Engineer: The binder covers a helix and nearby loops on a response regulator receiver domain-containing protein from Citreimonas salinaria.

Target: MRNVGTTSVLILDDEVIVALDLAQTVEDAGFSVSGPFHAAAPALQAIEQAPPRAAILDVNLGGQKTSRDVAALLSDMDVPFIFLTGYDVSGSDVLEAFPAVERVSKPVDMVGLIGWVQKTVVR

Starting minibinder: MSEEERERRRRDELEILRRLRRIYRRRFREGRMTADDLLRFLRLVIEFHSNPPIVAEFARMVFEILASR

Folding the sequences together gives this model.
């Protein structure tokens, strides 16, 4: 089911429960989901095959891995994205590399996040 | 991660599970989600999620939904 065919929102988060919650919320808002992905490599492959209209990226992907490379690719392609930050308030080198990119801390305010998606992909 | 941050995470994860239980049960009852979908999600949670109590709760949710039909 997808009402906008090519309007997809990519989701990358190694915490599967959070990723499933995000996917359900994005789908309920009327958008399709690319993923959700739990590691950077499959997300990069999906972006190269079919760029999404927007993306939601957790900064940390476990094992000291981050979404930096995914963010860099999306930035190079002018695809808008938003960062999810962890339950702590600590900063990250990834966030410093992309200072203009909006960020949302966990627990995710789903109303605010969907508002961002709607503004970003419908325009 | 501080103990306060771990508790915020646990509380959020439990709230997420409550939402997913409600949504997946509805979709399953309406035929918009299959048993194969639920089992695929469970496999992903088992394989990638690091918190065993949350994995157990997700599994309980899946089996309760499958048994409710």
């Amino acid at each position: 089911m997808r009402n906008v065919g090519t309007t997809s929102v990519l989701i990358l988060d190694d915490e599967v429960i959070v990723a499933l919650d995000l996917a359900q919320t994005v789908e309920d808002a009327g958008f399709s989901v690319s993923g959700p992905f739990h590691a950077a490599a499959p997300a990069l492959q999906a972006i190269e095959q079919a760029p999404p209209r927007a993306a939601i990226l957790d900064v940390n992907l476990g094992g000291q891995k981050t979404s930096r490379d995914v963010a860099a690719l999306l930035s190079d392609m002018d695809v808008p994205f938003i960062f999810l930050t962890g339950y702590d308030v600590s900063g990250s080198d990834v966030l410093e590399a992309f200072p203009a990119v909006e960020r949302v801390s966990k627990p995710v305010d789903m109303v605010g996040l969907i508002g961002w998606v709607q503004k970003t992909v419908v325009r | 991660m501080s103990e306060e941050e771990r508790e915020r995470r646990r509380r959020d994860e439990l709230e997420i599970l409550r939402r997913l239980r409600r949504i997946y049960r509805r979709r399953f009852r309406e035929g918009r989600m299959t048993a194969d979908d639920l089992l695929r999600f469970l496999r992903l949670v088992i394989e990638f999620h690091s918190n065993p109590p949350i994995v157990a709760e997700f599994a309980r949710m899946v089996f309760e939904i499958l048994a409710s039909r």

What does that surface offer?

Analyst: The target's helix presents nonpolar Val16, Ile17, Val18 and Leu20, then polar Asp21, Gln24, Glu27 and Asp28. Its loops add Glu15, His38, Tyr87, Asp88 and Pro107. All structures and outcomes here are computed, not measured. Each variant is compared with the reference, the best design so far.

Engineer: If binder mutations Arg19Met and Arg27Tyr were the only differences, would predicted binding stay the same?

Analyst: No, it drops sharply, and no reliable binding position emerges. Arg19 paired with target Asp21, and Arg27 with target Glu27 and Asp28. Neutral replacements cannot form those salt bridges, a likely cost.

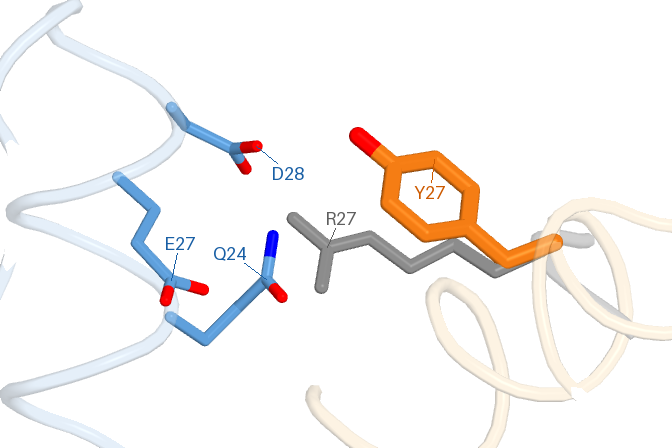
Arg27Tyr overlaid on the earlier pose near target Gln24, Glu27 and Asp28, with the old side chain gray, the new orange and the target blue. The close-ups each come from a single predicted structure, whose polar contacts are dashed; the discussion ignores those that don't recur across predictions.

Engineer: Do Glu5Lys and Arg8Asn compromise predicted recognition?

Analyst: Yes, severely. Lys5 removes a like-charge pairing with target Asp88 but only grazes that loop. Asn8, shorter than arginine, loses the hydrogen bond to the target's Tyr87 backbone.

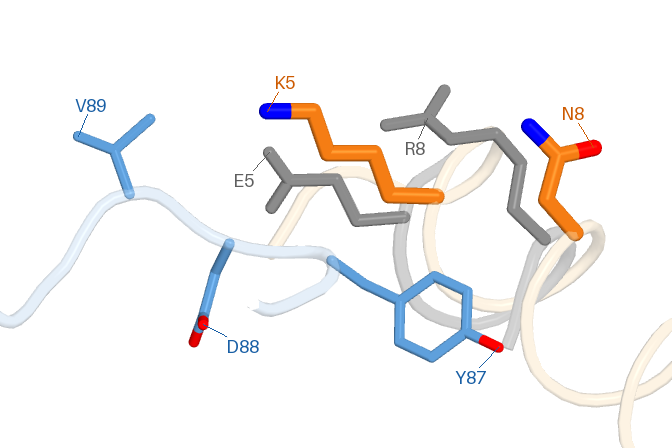
Glu5Lys and Arg8Asn near target Tyr87, Asp88 and Val89.

Engineer: Is the variant with Ile54Tyr and Phe58Tyr predicted to bind more strongly?

Analyst: No, far more weakly. In the third helix, position 54 loses target Ile17, while position 58 shifts from target Leu20 to Ile17. Hydroxyl-bearing rings may suit this greasy patch poorly.

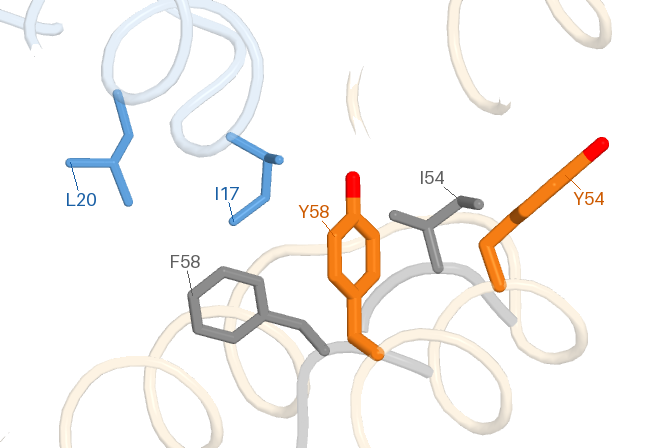
Ile54Tyr and Phe58Tyr near target Ile17 and Leu20.

Engineer: Tighter or looser after Glu15Arg and Phe48Arg?

Analyst: Tighter, by prediction, so both carry forward. In the second helix, Phe48 lay against target Val16, whereas Arg48 reaches target His38. Arg15, replacing a residue without stable contact, brushes target Pro107. The added positive charge plausibly suits this acidic surface.

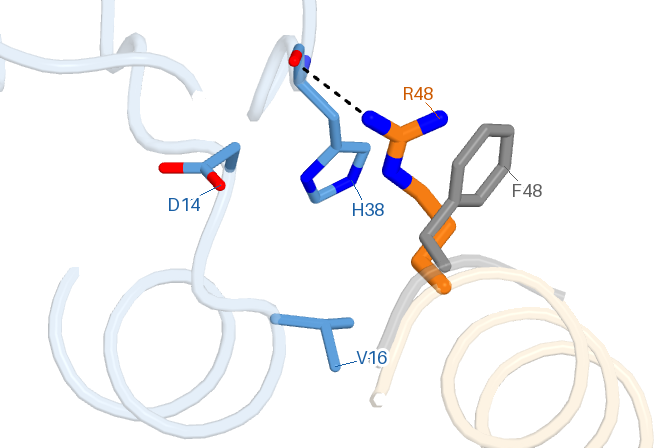
Phe48Arg near target Asp14, Val16 and His38.

Engineer: A colleague expects Ile16Ala with Arg48Trp to bind more poorly. Do you agree?

Analyst: Yes, the prediction is much poorer. Trp48 spreads across the target's surface and hydrogen-bonds to His38, but little Ala16 loses target Val18, and neighboring packing on target Ile17 thins. The extra contacts apparently cannot compensate.

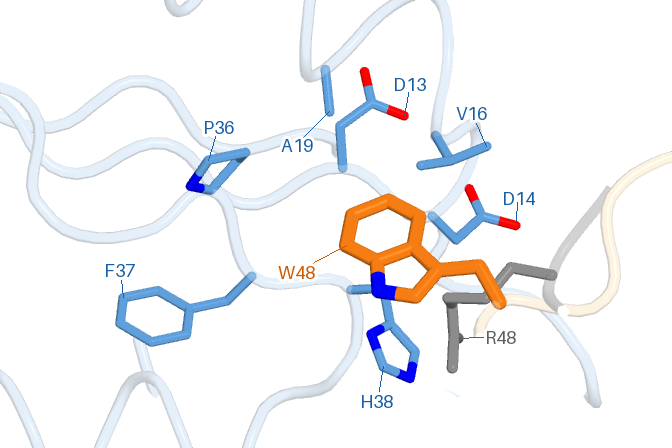
Arg48Trp near target Asp14, Val16, Phe37 and His38.

Engineer: Would Glu13Asp with Arg48Tyr leave predicted binding unchanged?

Analyst: No, it falls steeply. Asp13 still touches target Ile17, and Tyr48 meets target Val16 and His38. However, a positive charge is gone, and binder Arg8 and Asp12 lose their hydrogen bonds to target Tyr87.

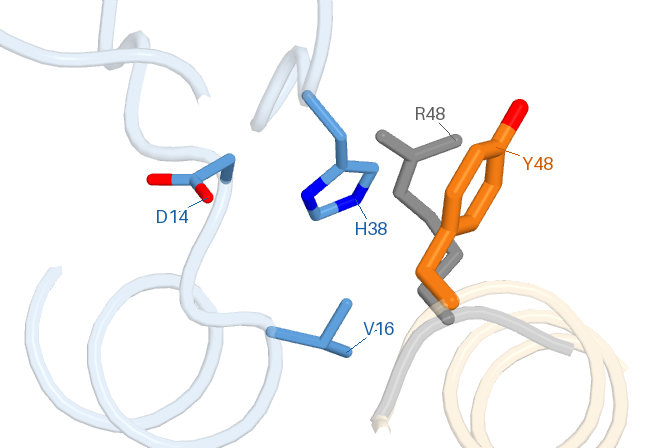
Arg48Tyr near target Asp14, Val16 and His38.

Engineer: Does recognition suffer with Arg9Lys, Asp12Trp and Leu17Glu?

Analyst: Yes, greatly, in the model. Lys9 preserves the salt bridge to target Glu15. Bulky Trp12 gives up the hydrogen bond to target Tyr87 and settles around Pro107, while charged Glu17 abandons target Ile17. Either loss could matter.

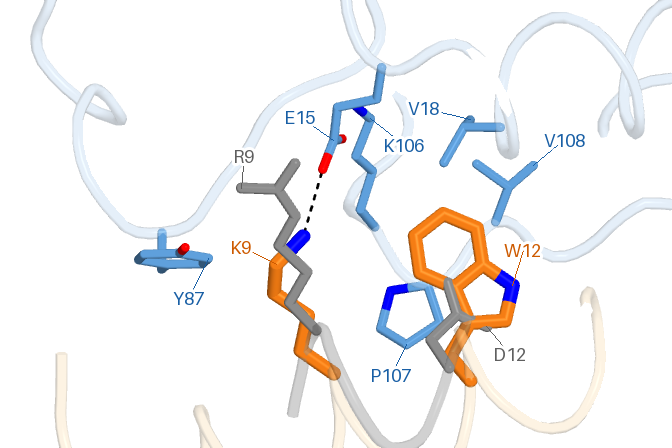
Asp12Trp and Arg9Lys near target Glu15, Tyr87 and Pro107.

Engineer: Are Arg27Lys and Arg29Leu expected to strengthen binding?

Analyst: Yes, and this variant becomes the reference. Lys27 keeps the salt bridge to target Asp28 and adds packing against Gln24. Position 29 has no lasting target contact either way, so the contacts explain little of the gain.

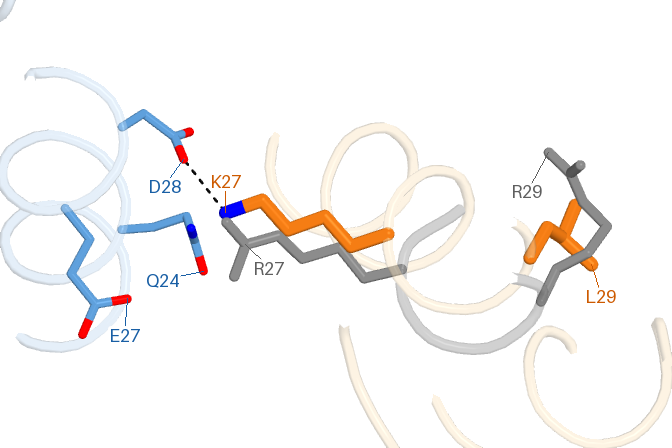
Arg27Lys and Arg29Leu, with target Gln24, Glu27 and Asp28.

Engineer: Tighter or looser with Glu5Pro and Glu13Pro?

Analyst: Much looser, as modelled. Pro5 leaves target Asp88, Pro13 only skims target Ile17, and binder Arg9 and Asp12 let go of target Tyr87. Proline lacks a backbone hydrogen-bond donor and may distort this contact-bearing stretch of the first helix.

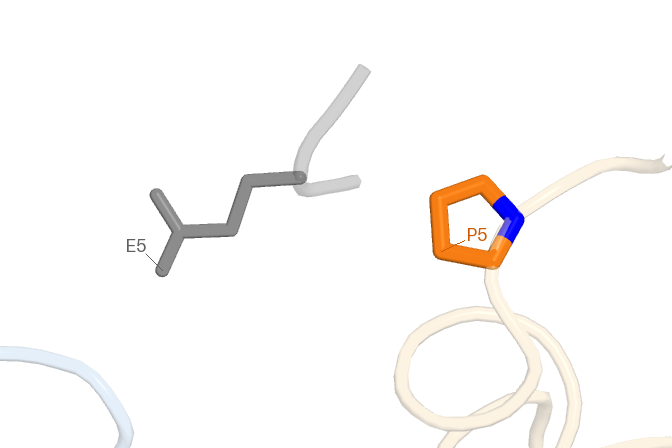
Glu5Pro, with the old binder overlaid on the new pose and no target residue close enough to draw.

Engineer: My colleague suspects Tyr24Arg with Phe58Gln weakens binding. Is that so?

Analyst: Yes, it is predicted to be far weaker. Position 24 stays on the fringe of target Leu20 and Gln24. Polar Gln58 loses the phenyl ring's packing on target Ile17 and Leu20, and binder Val45 and Ile54 lose contacts too.

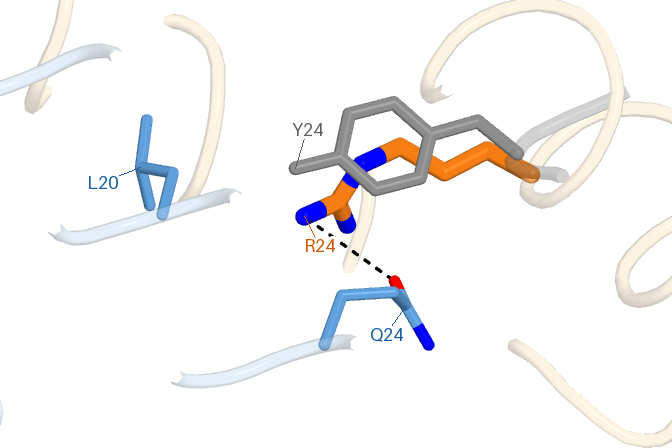
Tyr24Arg near target Leu20 and Gln24.

Engineer: With only Asp12Glu and Arg48Lys, would binding hold steady?

Analyst: No, computed binding declines sharply, although both charges are preserved. The longer Glu12 keeps target Pro107 but loses Tyr87. Lys48 keeps target Val16 but loses His38. Length and shape appear to matter alongside charge.

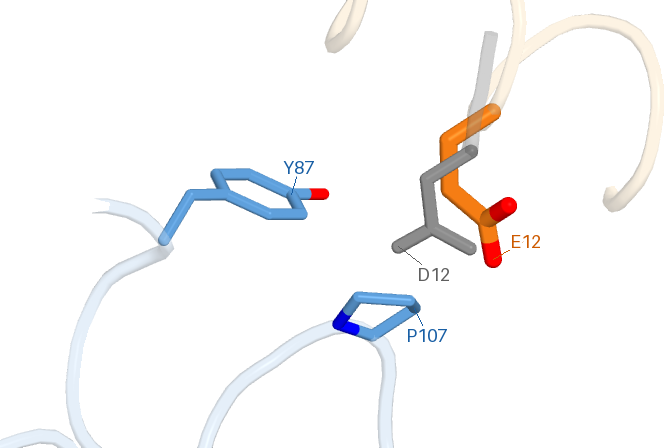
Asp12Glu near target Tyr87 and Pro107.

Engineer: Do Leu44Ile and Arg48Met impair recognition?

Analyst: Yes, the model shows a large loss and a shifted binder. Position 44 moves from target Val16 to Ile17 and Leu20, while uncharged Met48 holds neither Val16 nor His38. Binder Phe41 also comes off target Leu20.

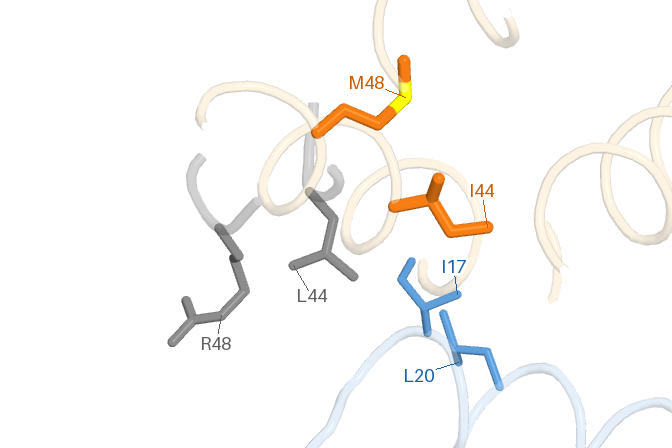
Leu44Ile and Arg48Met near target Ile17 and Leu20, with the old binder overlaid on the new pose.

Engineer: Is stronger binding predicted for Glu5His with Glu13Asp?

Analyst: No, weaker. His5 relieves the like-charge pairing with target Asp88 and adds contact with Tyr87, while Asp13 stays on target Ile17. These contacts do not account for the decline.

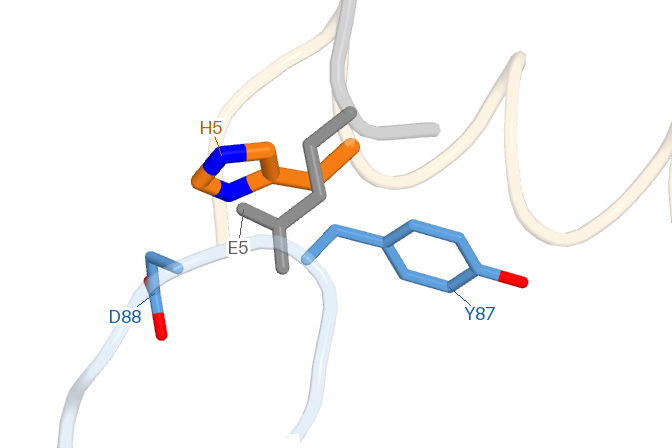
Glu5His near target Tyr87 and Asp88.

Engineer: Tighter or looser after Glu5Asp and Phe58Gln?

Analyst: Far looser, the prediction says. Asp5 remains an acid beside target Asp88. Gln58 again loses target Ile17 and Leu20, and binder Val45 again detaches. The repetition points toward Gln58, though it never appears alone.

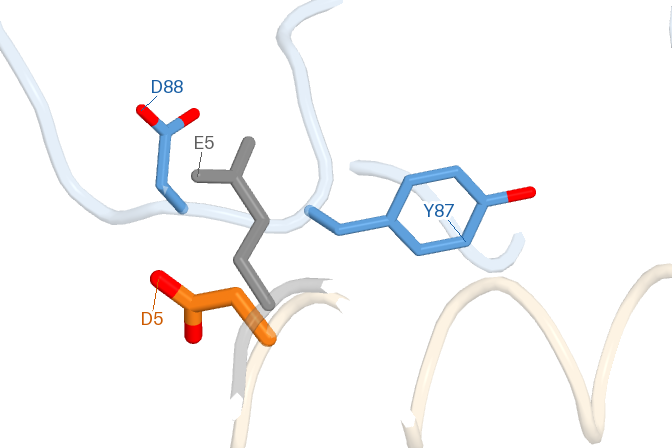
Glu5Asp near target Tyr87 and Asp88.

Engineer: My colleague thinks Glu13Leu, Arg22Pro and His49Glu together bind more poorly. Your opinion?

Analyst: No, predicted binding improves, giving a new reference. Leu13 replaces an acid against target Ile17, plausibly a better nonpolar match. Position 22 still makes no stable contact, and Glu49, in a loop, trades target Val16 for an unfavorable approach to target Glu15. Binder Arg15 and Arg19 gain bonds to target Asp21. No single mutation can take the credit.

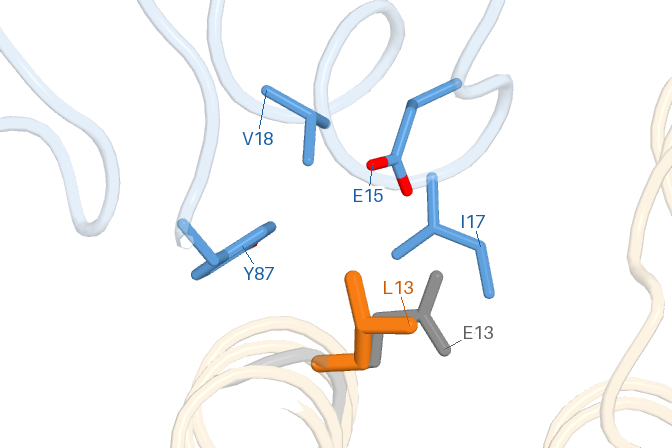
Glu13Leu near target Glu15, Ile17, Val18 and Tyr87.

Engineer: Would Glu5Met and Arg48Ser leave binding as it is?

Analyst: No, predicted binding falls heavily, with no dependable placement of the binder. Glu5 rested on target Asp88, and Arg48 on target Val16 and His38. Serine is probably too short to fill arginine's role.

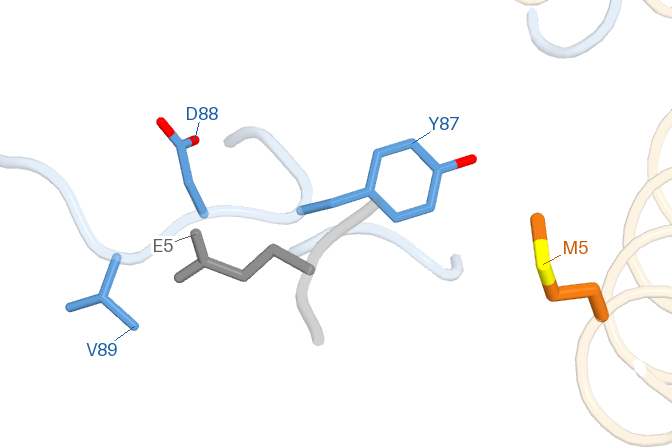
Glu5Met overlaid on the earlier pose near target Tyr87, Asp88 and Val89.

Engineer: Which design comes out best?

Analyst: The one combining Glu13Leu, Glu15Arg, Arg22Pro, Arg27Lys, Arg29Leu, Phe48Arg and His49Glu. It has a confidently modelled interface and is predicted to bind far better than the start.

Final binder: MSEEERERRRRDLLRILRRLRPIYRRKFLEGRMTADDLLRFLRLVIERESNPPIVAEFARMVFEILASR

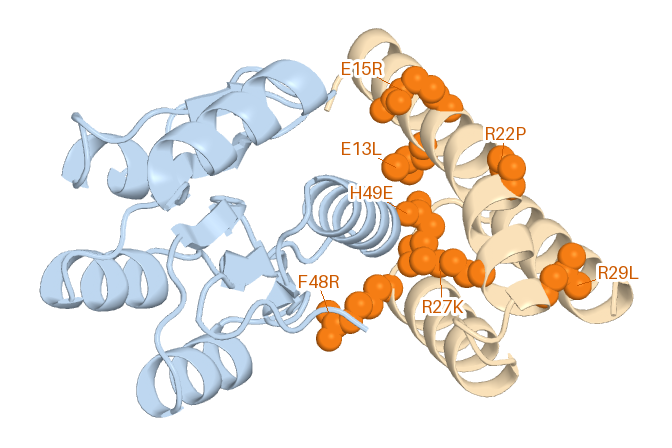
The final complex, with the target pale blue, the binder pale orange and side chains differing from the start as orange spheres.

Engineer: So what does this target want?

Analyst: The predictions favor nonpolar binder residues at 13, 16, 17, 20, 41, 44, 45 and 58, covering target Val16, Ile17, Val18 and Leu20. Positive side chains border them: position 9 faces target Glu15, positions 15 and 19 face Asp21, and position 27 faces Glu27. Binder Arg8 and the short Asp12 hydrogen-bond to target Tyr87, while Arg48 spans target Val16 and His38.

The predictions disfavor polar residues at 58, neutralizing 19 and 27 together, prolines at 5 and 13, and replacing Asp12, Arg48 or Glu5, even though Glu5 sits beside an acid. Every variant carries several mutations, so these preferences remain inferences.